# Nanobody mutations against a putative Zn-dependent protease

The target was a putative Zn-dependent protease from Pseudomonadota.

Target sequence: MNDDMLDRLRAQTGGVRDGALLRFSIANTLLGLSRYAEAADEFREALRFDPTYSAAWKLLGKALLAANDEPGAAAAWTSGIEAAVRRGDKQAEKEMTVFLRRLPGQ

Starting nanobody, numbered sequentially rather than by an antibody scheme: AVQLQASGGGFVQPGGSLRLSCAASGFTFIIDAMGWFRQAPGKEREFVSAINLGDGSTYYADSVKGRFTISRDNSKNTVYLQMNSLRAEDTATYYCAAAFDADLRAVSDVNYWGQGTQVTVSS

This is the structural model for those sequences.
């Protein structure tokens, strides 16, 4: 089921339905399948379409941490905080600040 | 991955109470919400309740509001559903659910499902 959904979503990339929401959906599906590096790549694609997409920044960092890339996770949440500040998204800023402070490799 | 272990189902008379538990294990850092859905025979799986693991906010379907209470332990790895004033129409298989996003309200929001636990309310 999830593999079939992934195939259907990926078939829409490059077309009129390509965009931040499509790429986030692909990344989210990959994340649920524990395909962390691929999920991170698709979260980055979502952020290329919409750099202020706070959910994508948040989950990019989580995916990178799950892939044992702590520096990448820190960079993602740092960039996500900057984007959240620019759009006045106080909740997203607070959430990613907590994630950044709680990184296990301190 | 995240694994969910639900327990606490059973048989009760109308007006009775049950408490369901769901323990999350594995890489639980990745989830921001946990909750409960239910499915009666021949019906679609429907939302019951959810809790935001970040700020503790709780949400309920209208049909259970005032009768069911969702809560969590201090570790945020276990959630509970206290079901009071049970009715025959509450009879269903109850499923624990977890989501990457804190906004857990629909089947399509769920990233991980637990095994179902049966709740039977019979006069």

All structures and binding effects described here came from computation, not experiment.

## Round 1: F100→H

The binder's F100, in CDR3, lay against target residues N28, L31, G32 and L59. Histidine in its place increased predicted affinity, and this variant became the reference, the design to build on and compare against. H100 still touched L31 and L59 and added a hydrogen bond to N28. A compact polar ring probably suited a site that mixed leucines with an amide.

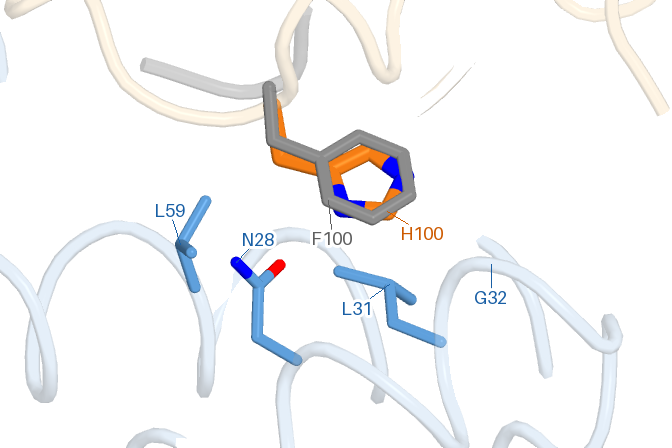
F100→H, with the old side chain in gray, the new one in orange, and target residues N28, L31, G32 and L59 in blue. Here and below, any dashes link polar atoms that lie close in one sampled model; the text follows the consensus of the predictions, so the two can differ.

## Round 2: F29→Y

In CDR1, F29 rested on the target's K62 and L65 and made a backbone hydrogen bond to K62. The tyrosine variant was a far poorer predicted binder. It could not be placed reliably on the target, so its contacts were unknown. The added hydroxyl may have lacked room or a polar partner.

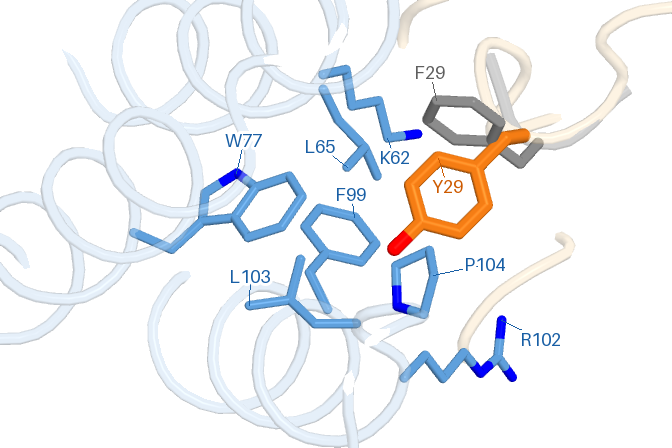
F29→Y, shown with target residues including K62, L65, W77 and F99.

## Round 3: D32→W

Tryptophan replaced D32, a CDR1 residue that formed a salt bridge with the target's K62. Predicted affinity decreased sharply, and no trustworthy complex emerged. Losing the charge pair and adding a bulky ring could both have contributed.

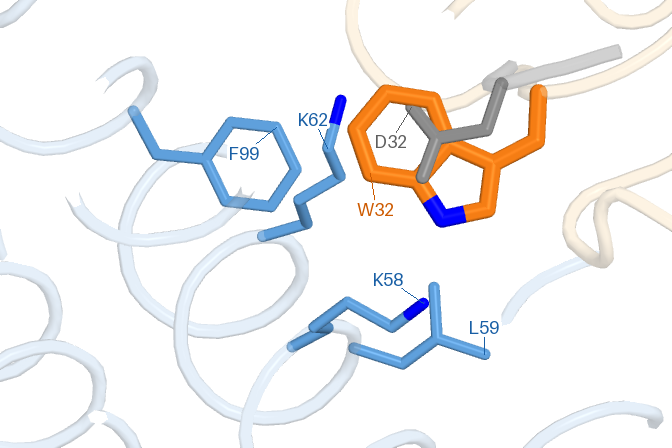
D32→W beside target residues K58, L59, K62 and F99.

## Round 4: Y112→G

Y112 in CDR3 only grazed the target's L31 and G32. Mutating it to glycine made a much poorer predicted binder, with no dependable binding orientation. Such light contacts did not explain so large a loss. Perhaps the tyrosine supported the shape of CDR3, which a flexible glycine could not maintain.

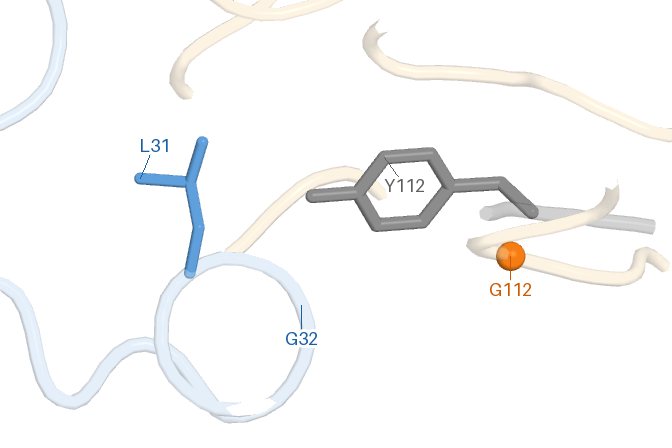
Y112→G near target residues L31 and G32.

## Round 5: H100→Y

The binder's H100, hydrogen-bonded to the target's N28 and touching L31 and L59, became tyrosine. A large decrease in predicted affinity followed, and the variant's placement was uncertain. Tyrosine can also form hydrogen bonds, but it may have been too long for this site.

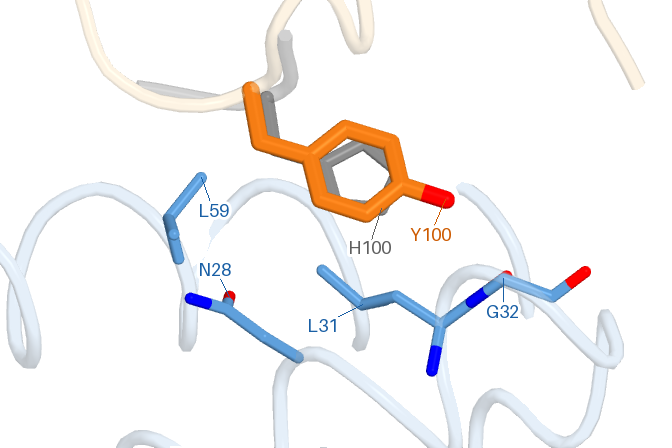
H100→Y among target residues N28, L31, G32 and L59.

## Round 6: H100→E

Glutamate was next to replace that histidine, beside the target's N28, L31 and L59. The result was a far poorer predicted binder, without a reliable modelled complex. Burying a negative charge against two leucines would probably cost more than a hydrogen bond to N28 could repay.

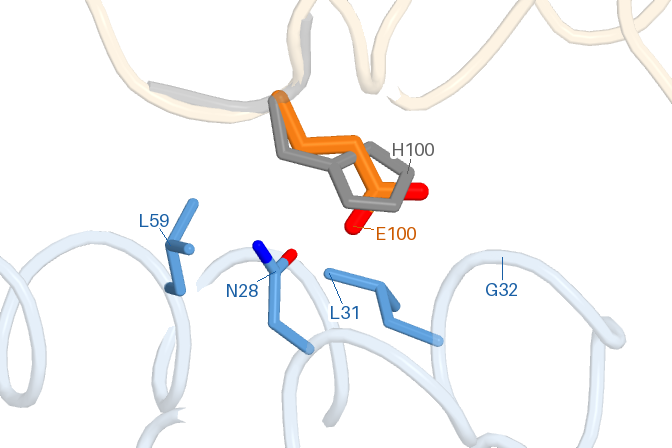
H100→E, laid onto the earlier design's pose, with target residues N28, L31, G32 and L59.

## Round 7: G54→F

G54, in CDR2, had no consistent contact with the target. With phenylalanine there, predicted affinity increased, and the mutation joined H100 in the reference. The ring lay against the target's K94, E95 and V98, probably covering the valine and the hydrocarbon stems of the two charged residues. Elsewhere, the binder's Y112 settled onto target G32, while its D32 came near the like-charged target E95.

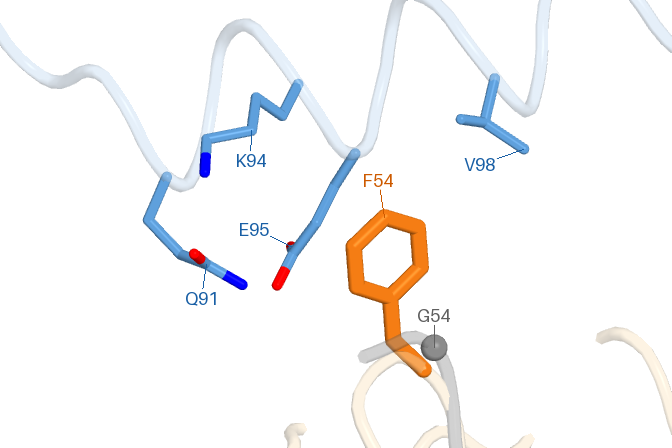
G54→F facing target residues Q91, K94, E95 and V98.

## Round 8: F54→R

The binder's F54, in contact with target K94, E95 and V98, was exchanged for arginine. This gave a poorer predicted binder. R54 touched E95 and formed a salt bridge with it, but also approached the target's positive K58. Repulsion and reduced nonpolar contact likely outweighed the new charge pair.

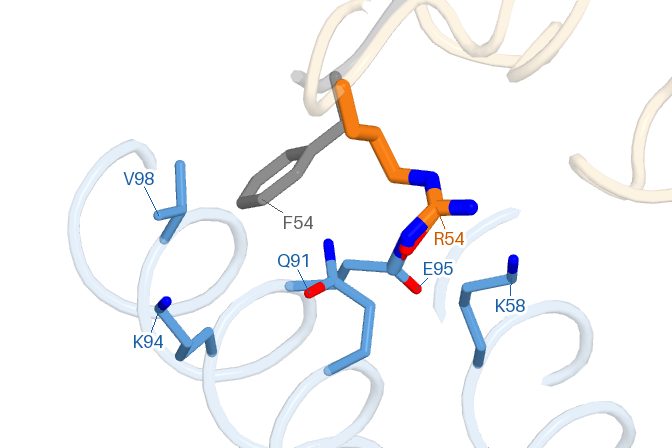
F54→R with target residues K58, Q91, K94, E95 and V98.

## Round 9: I30→V

I30 in CDR1, which leaned on the target's L31, was shortened to valine. Predicted affinity decreased. V30 only brushed L31 and K62, suggesting that a side chain one carbon smaller could not reach far enough to pack well.

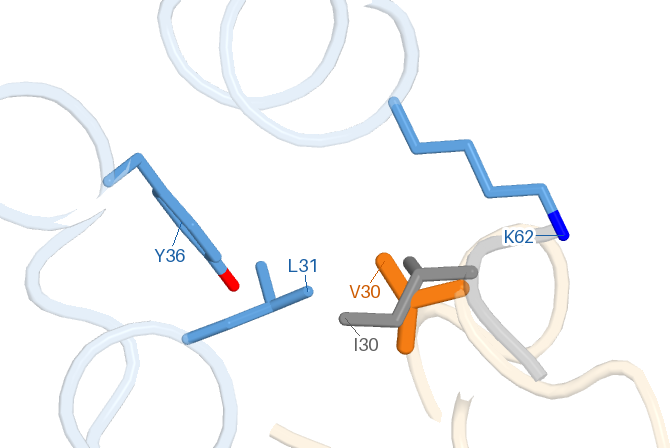
I30→V near target residues L31, Y36 and K62.

## Round 10: I30→E

The same isoleucine, still against the target's L31 in the reference, was changed to glutamate. Predicted affinity decreased steeply, and the prediction offered no convincing bound arrangement. A carboxylate was probably ill suited to replace a hydrophobic contact.

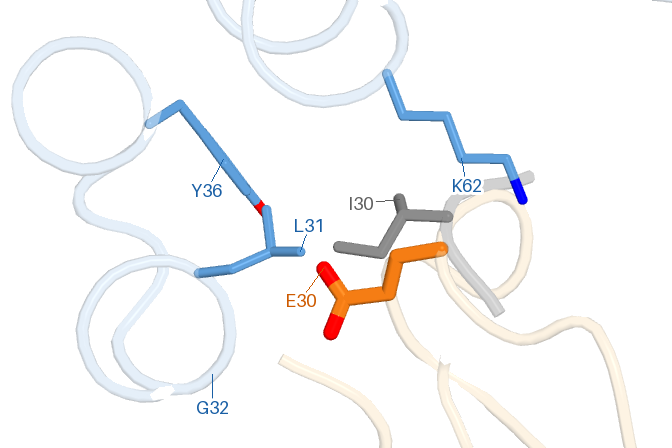
I30→E alongside target residues L31, G32, Y36 and K62.

## Round 11: I31→Y

The binder's I31, also in CDR1, made only glancing contact with the target's K62. Tyrosine left predicted affinity about unchanged and was not carried forward. Y31 likewise just skimmed K62, so this side chain probably mattered little. Elsewhere, the binder's D32 was no longer near target E95, and its D101 lost a salt bridge to target K58, changes that may have offset each other.

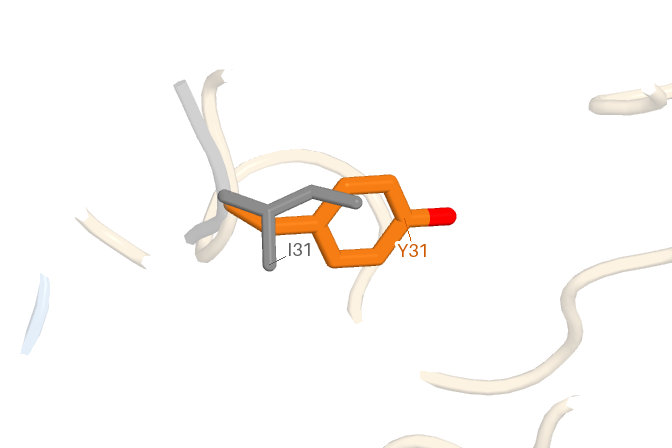
I31→Y, with no target residue close enough to be drawn.

## Round 12: F54→L/D101→L

Leucines replaced both F54 in CDR2, which touched the target's K94, E95 and V98, and D101 in CDR3, which paired with its K58. The double mutant was a better predicted binder and became the reference.

L54 contacted target E95 and F99, while L101 met target F24, A55 and L59. The binder's N111 gained a hydrogen bond to target N28, and its D32 lost both a salt bridge to K58 and its proximity to E95. Covering more hydrophobic surface plausibly paid for the lost salt bridges, but neither mutation was tested alone, so neither could be given the credit.

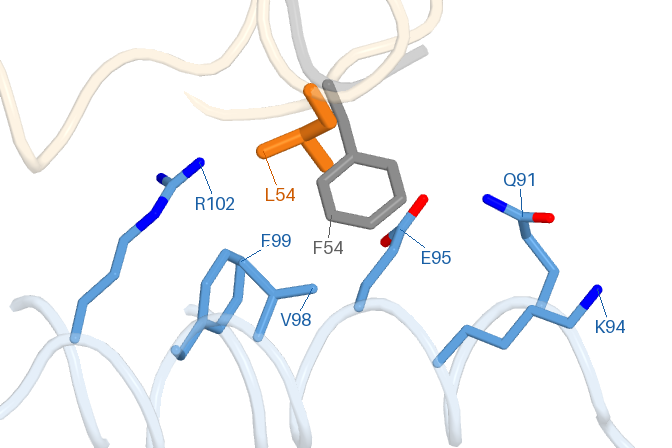
F54→L with target residues including K94, E95, V98 and F99.

## Round 13: L54→N/H100→L

The binder's L54, against target E95 and F99, became asparagine. Its H100, which touched target L31 and L59 and hydrogen-bonded to N28, with a backbone hydrogen bond to K62 as well, became leucine. Together these greatly decreased predicted affinity, leaving no credible complex to inspect. Asparagine may have weakened a hydrophobic contact, and a leucine side chain could not bond to N28, but the two effects could not be separated.

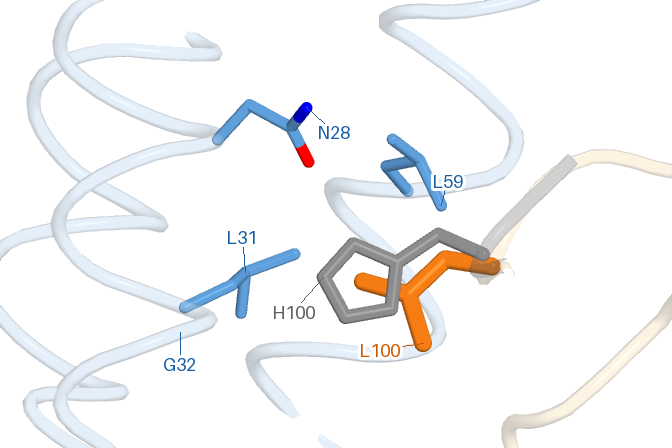
H100→L amid target residues N28, L31, G32 and L59.

## Round 14: I30→L

In the reference, I30 of CDR1 now rested on the target's K62. Its isomer leucine produced a better predicted binder, which took over as the reference. L30 reached target Y36 as well as K62. The binder's F29 regained its backbone hydrogen bond to K62 and D32 its salt bridge to K58, although L101 lost contact with target A55. Branching farther from the backbone probably let CDR1 sit more snugly.

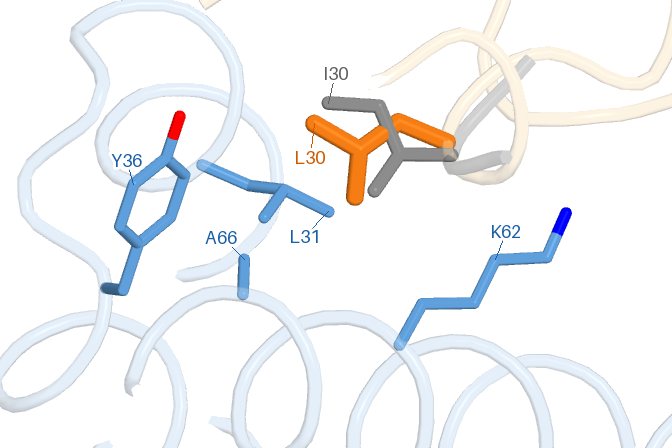
I30→L next to target residues L31, Y36, K62 and A66.

## Round 15: Y112→M

Methionine was substituted for Y112 of CDR3, which lay against the target's G32. Predicted affinity decreased. M112 made no lasting contact with the target. A broad, rigid ring probably covered the surface at a glycine better than a flexible chain did, and may also have steadied the loop.

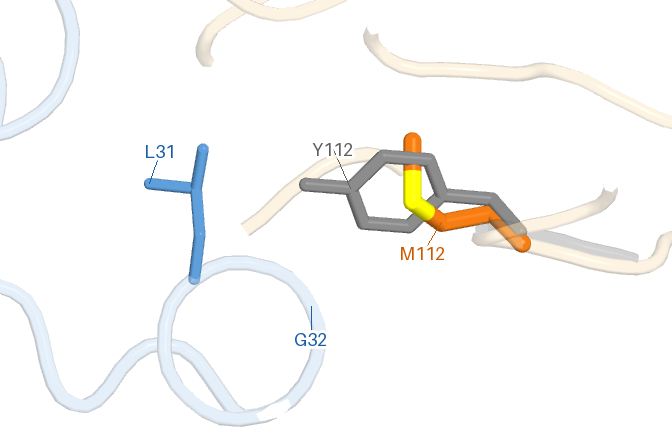
Y112→M beside target residues L31 and G32.

## Round 16: L54→R

Arginine took the place of L54 in CDR2, which touched the target's E95 and F99. The variant was a poorer predicted binder. R54 lay against E95 and formed a salt bridge with it, but lost F99 and sat near the positive K58. The binder's L30 also lost contact with target Y36. As in round 8, the charge pair apparently did not compensate for repulsion and lost packing.

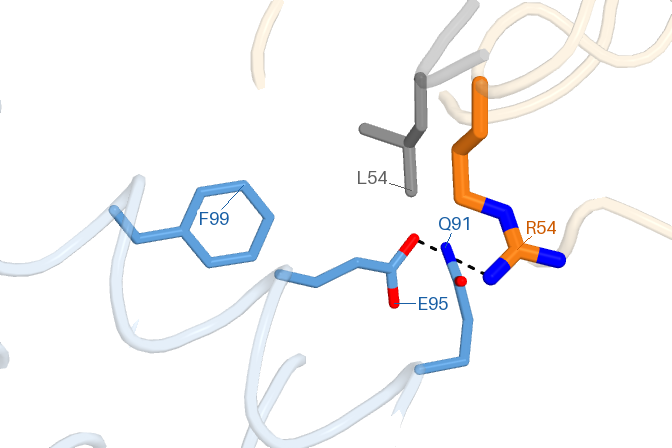
L54→R facing target residues Q91, E95 and F99.

## The design carrying I30→L/G54→L/F100→H/D101→L

The reference from round 14 was the best design overall. It was a far better predicted binder than the starting nanobody, and its interface was modelled with confidence.

Its sequence: AVQLQASGGGFVQPGGSLRLSCAASGFTFLIDAMGWFRQAPGKEREFVSAINLLDGSTYYADSVKGRFTISRDNSKNTVYLQMNSLRAEDTATYYCAAAHLADLRAVSDVNYWGQGTQVTVSS

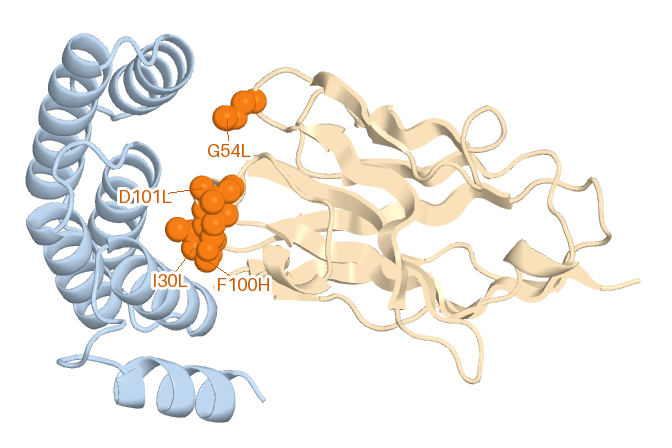
The whole final complex, with the target in pale blue, the binder in pale orange, and side chains that differ from the start as orange spheres.

## What this target wants from a binder

In CDR1, the predictions favored phenylalanine at 29 against the target's K62, L65 and A66, leucine at 30 reaching Y36 and K62, and aspartate at 32 pairing with K58 and K62. In CDR2, they favored a hydrophobic side chain at 54, which in the best design was leucine against target E95 and F99.

In CDR3, they favored histidine at 100, bonding to target N28 while touching L31 and L59, and tyrosine at 112 over target G32. Leucine at 101 covered target F24 and L59, though it was tested only together with L54. The binder's A1, F27 and N111 also made contacts but were never varied, while position 31 tolerated tyrosine.

The predictions argued against tyrosine at binder positions 29 or 100, glutamate at 30 or 100, valine at 30, tryptophan at 32, arginine at 54, and removing the ring at 112. Overall, they favored closely fitted hydrophobic side chains, with polar groups placed where the target offered a partner and the neighboring residues suited them too.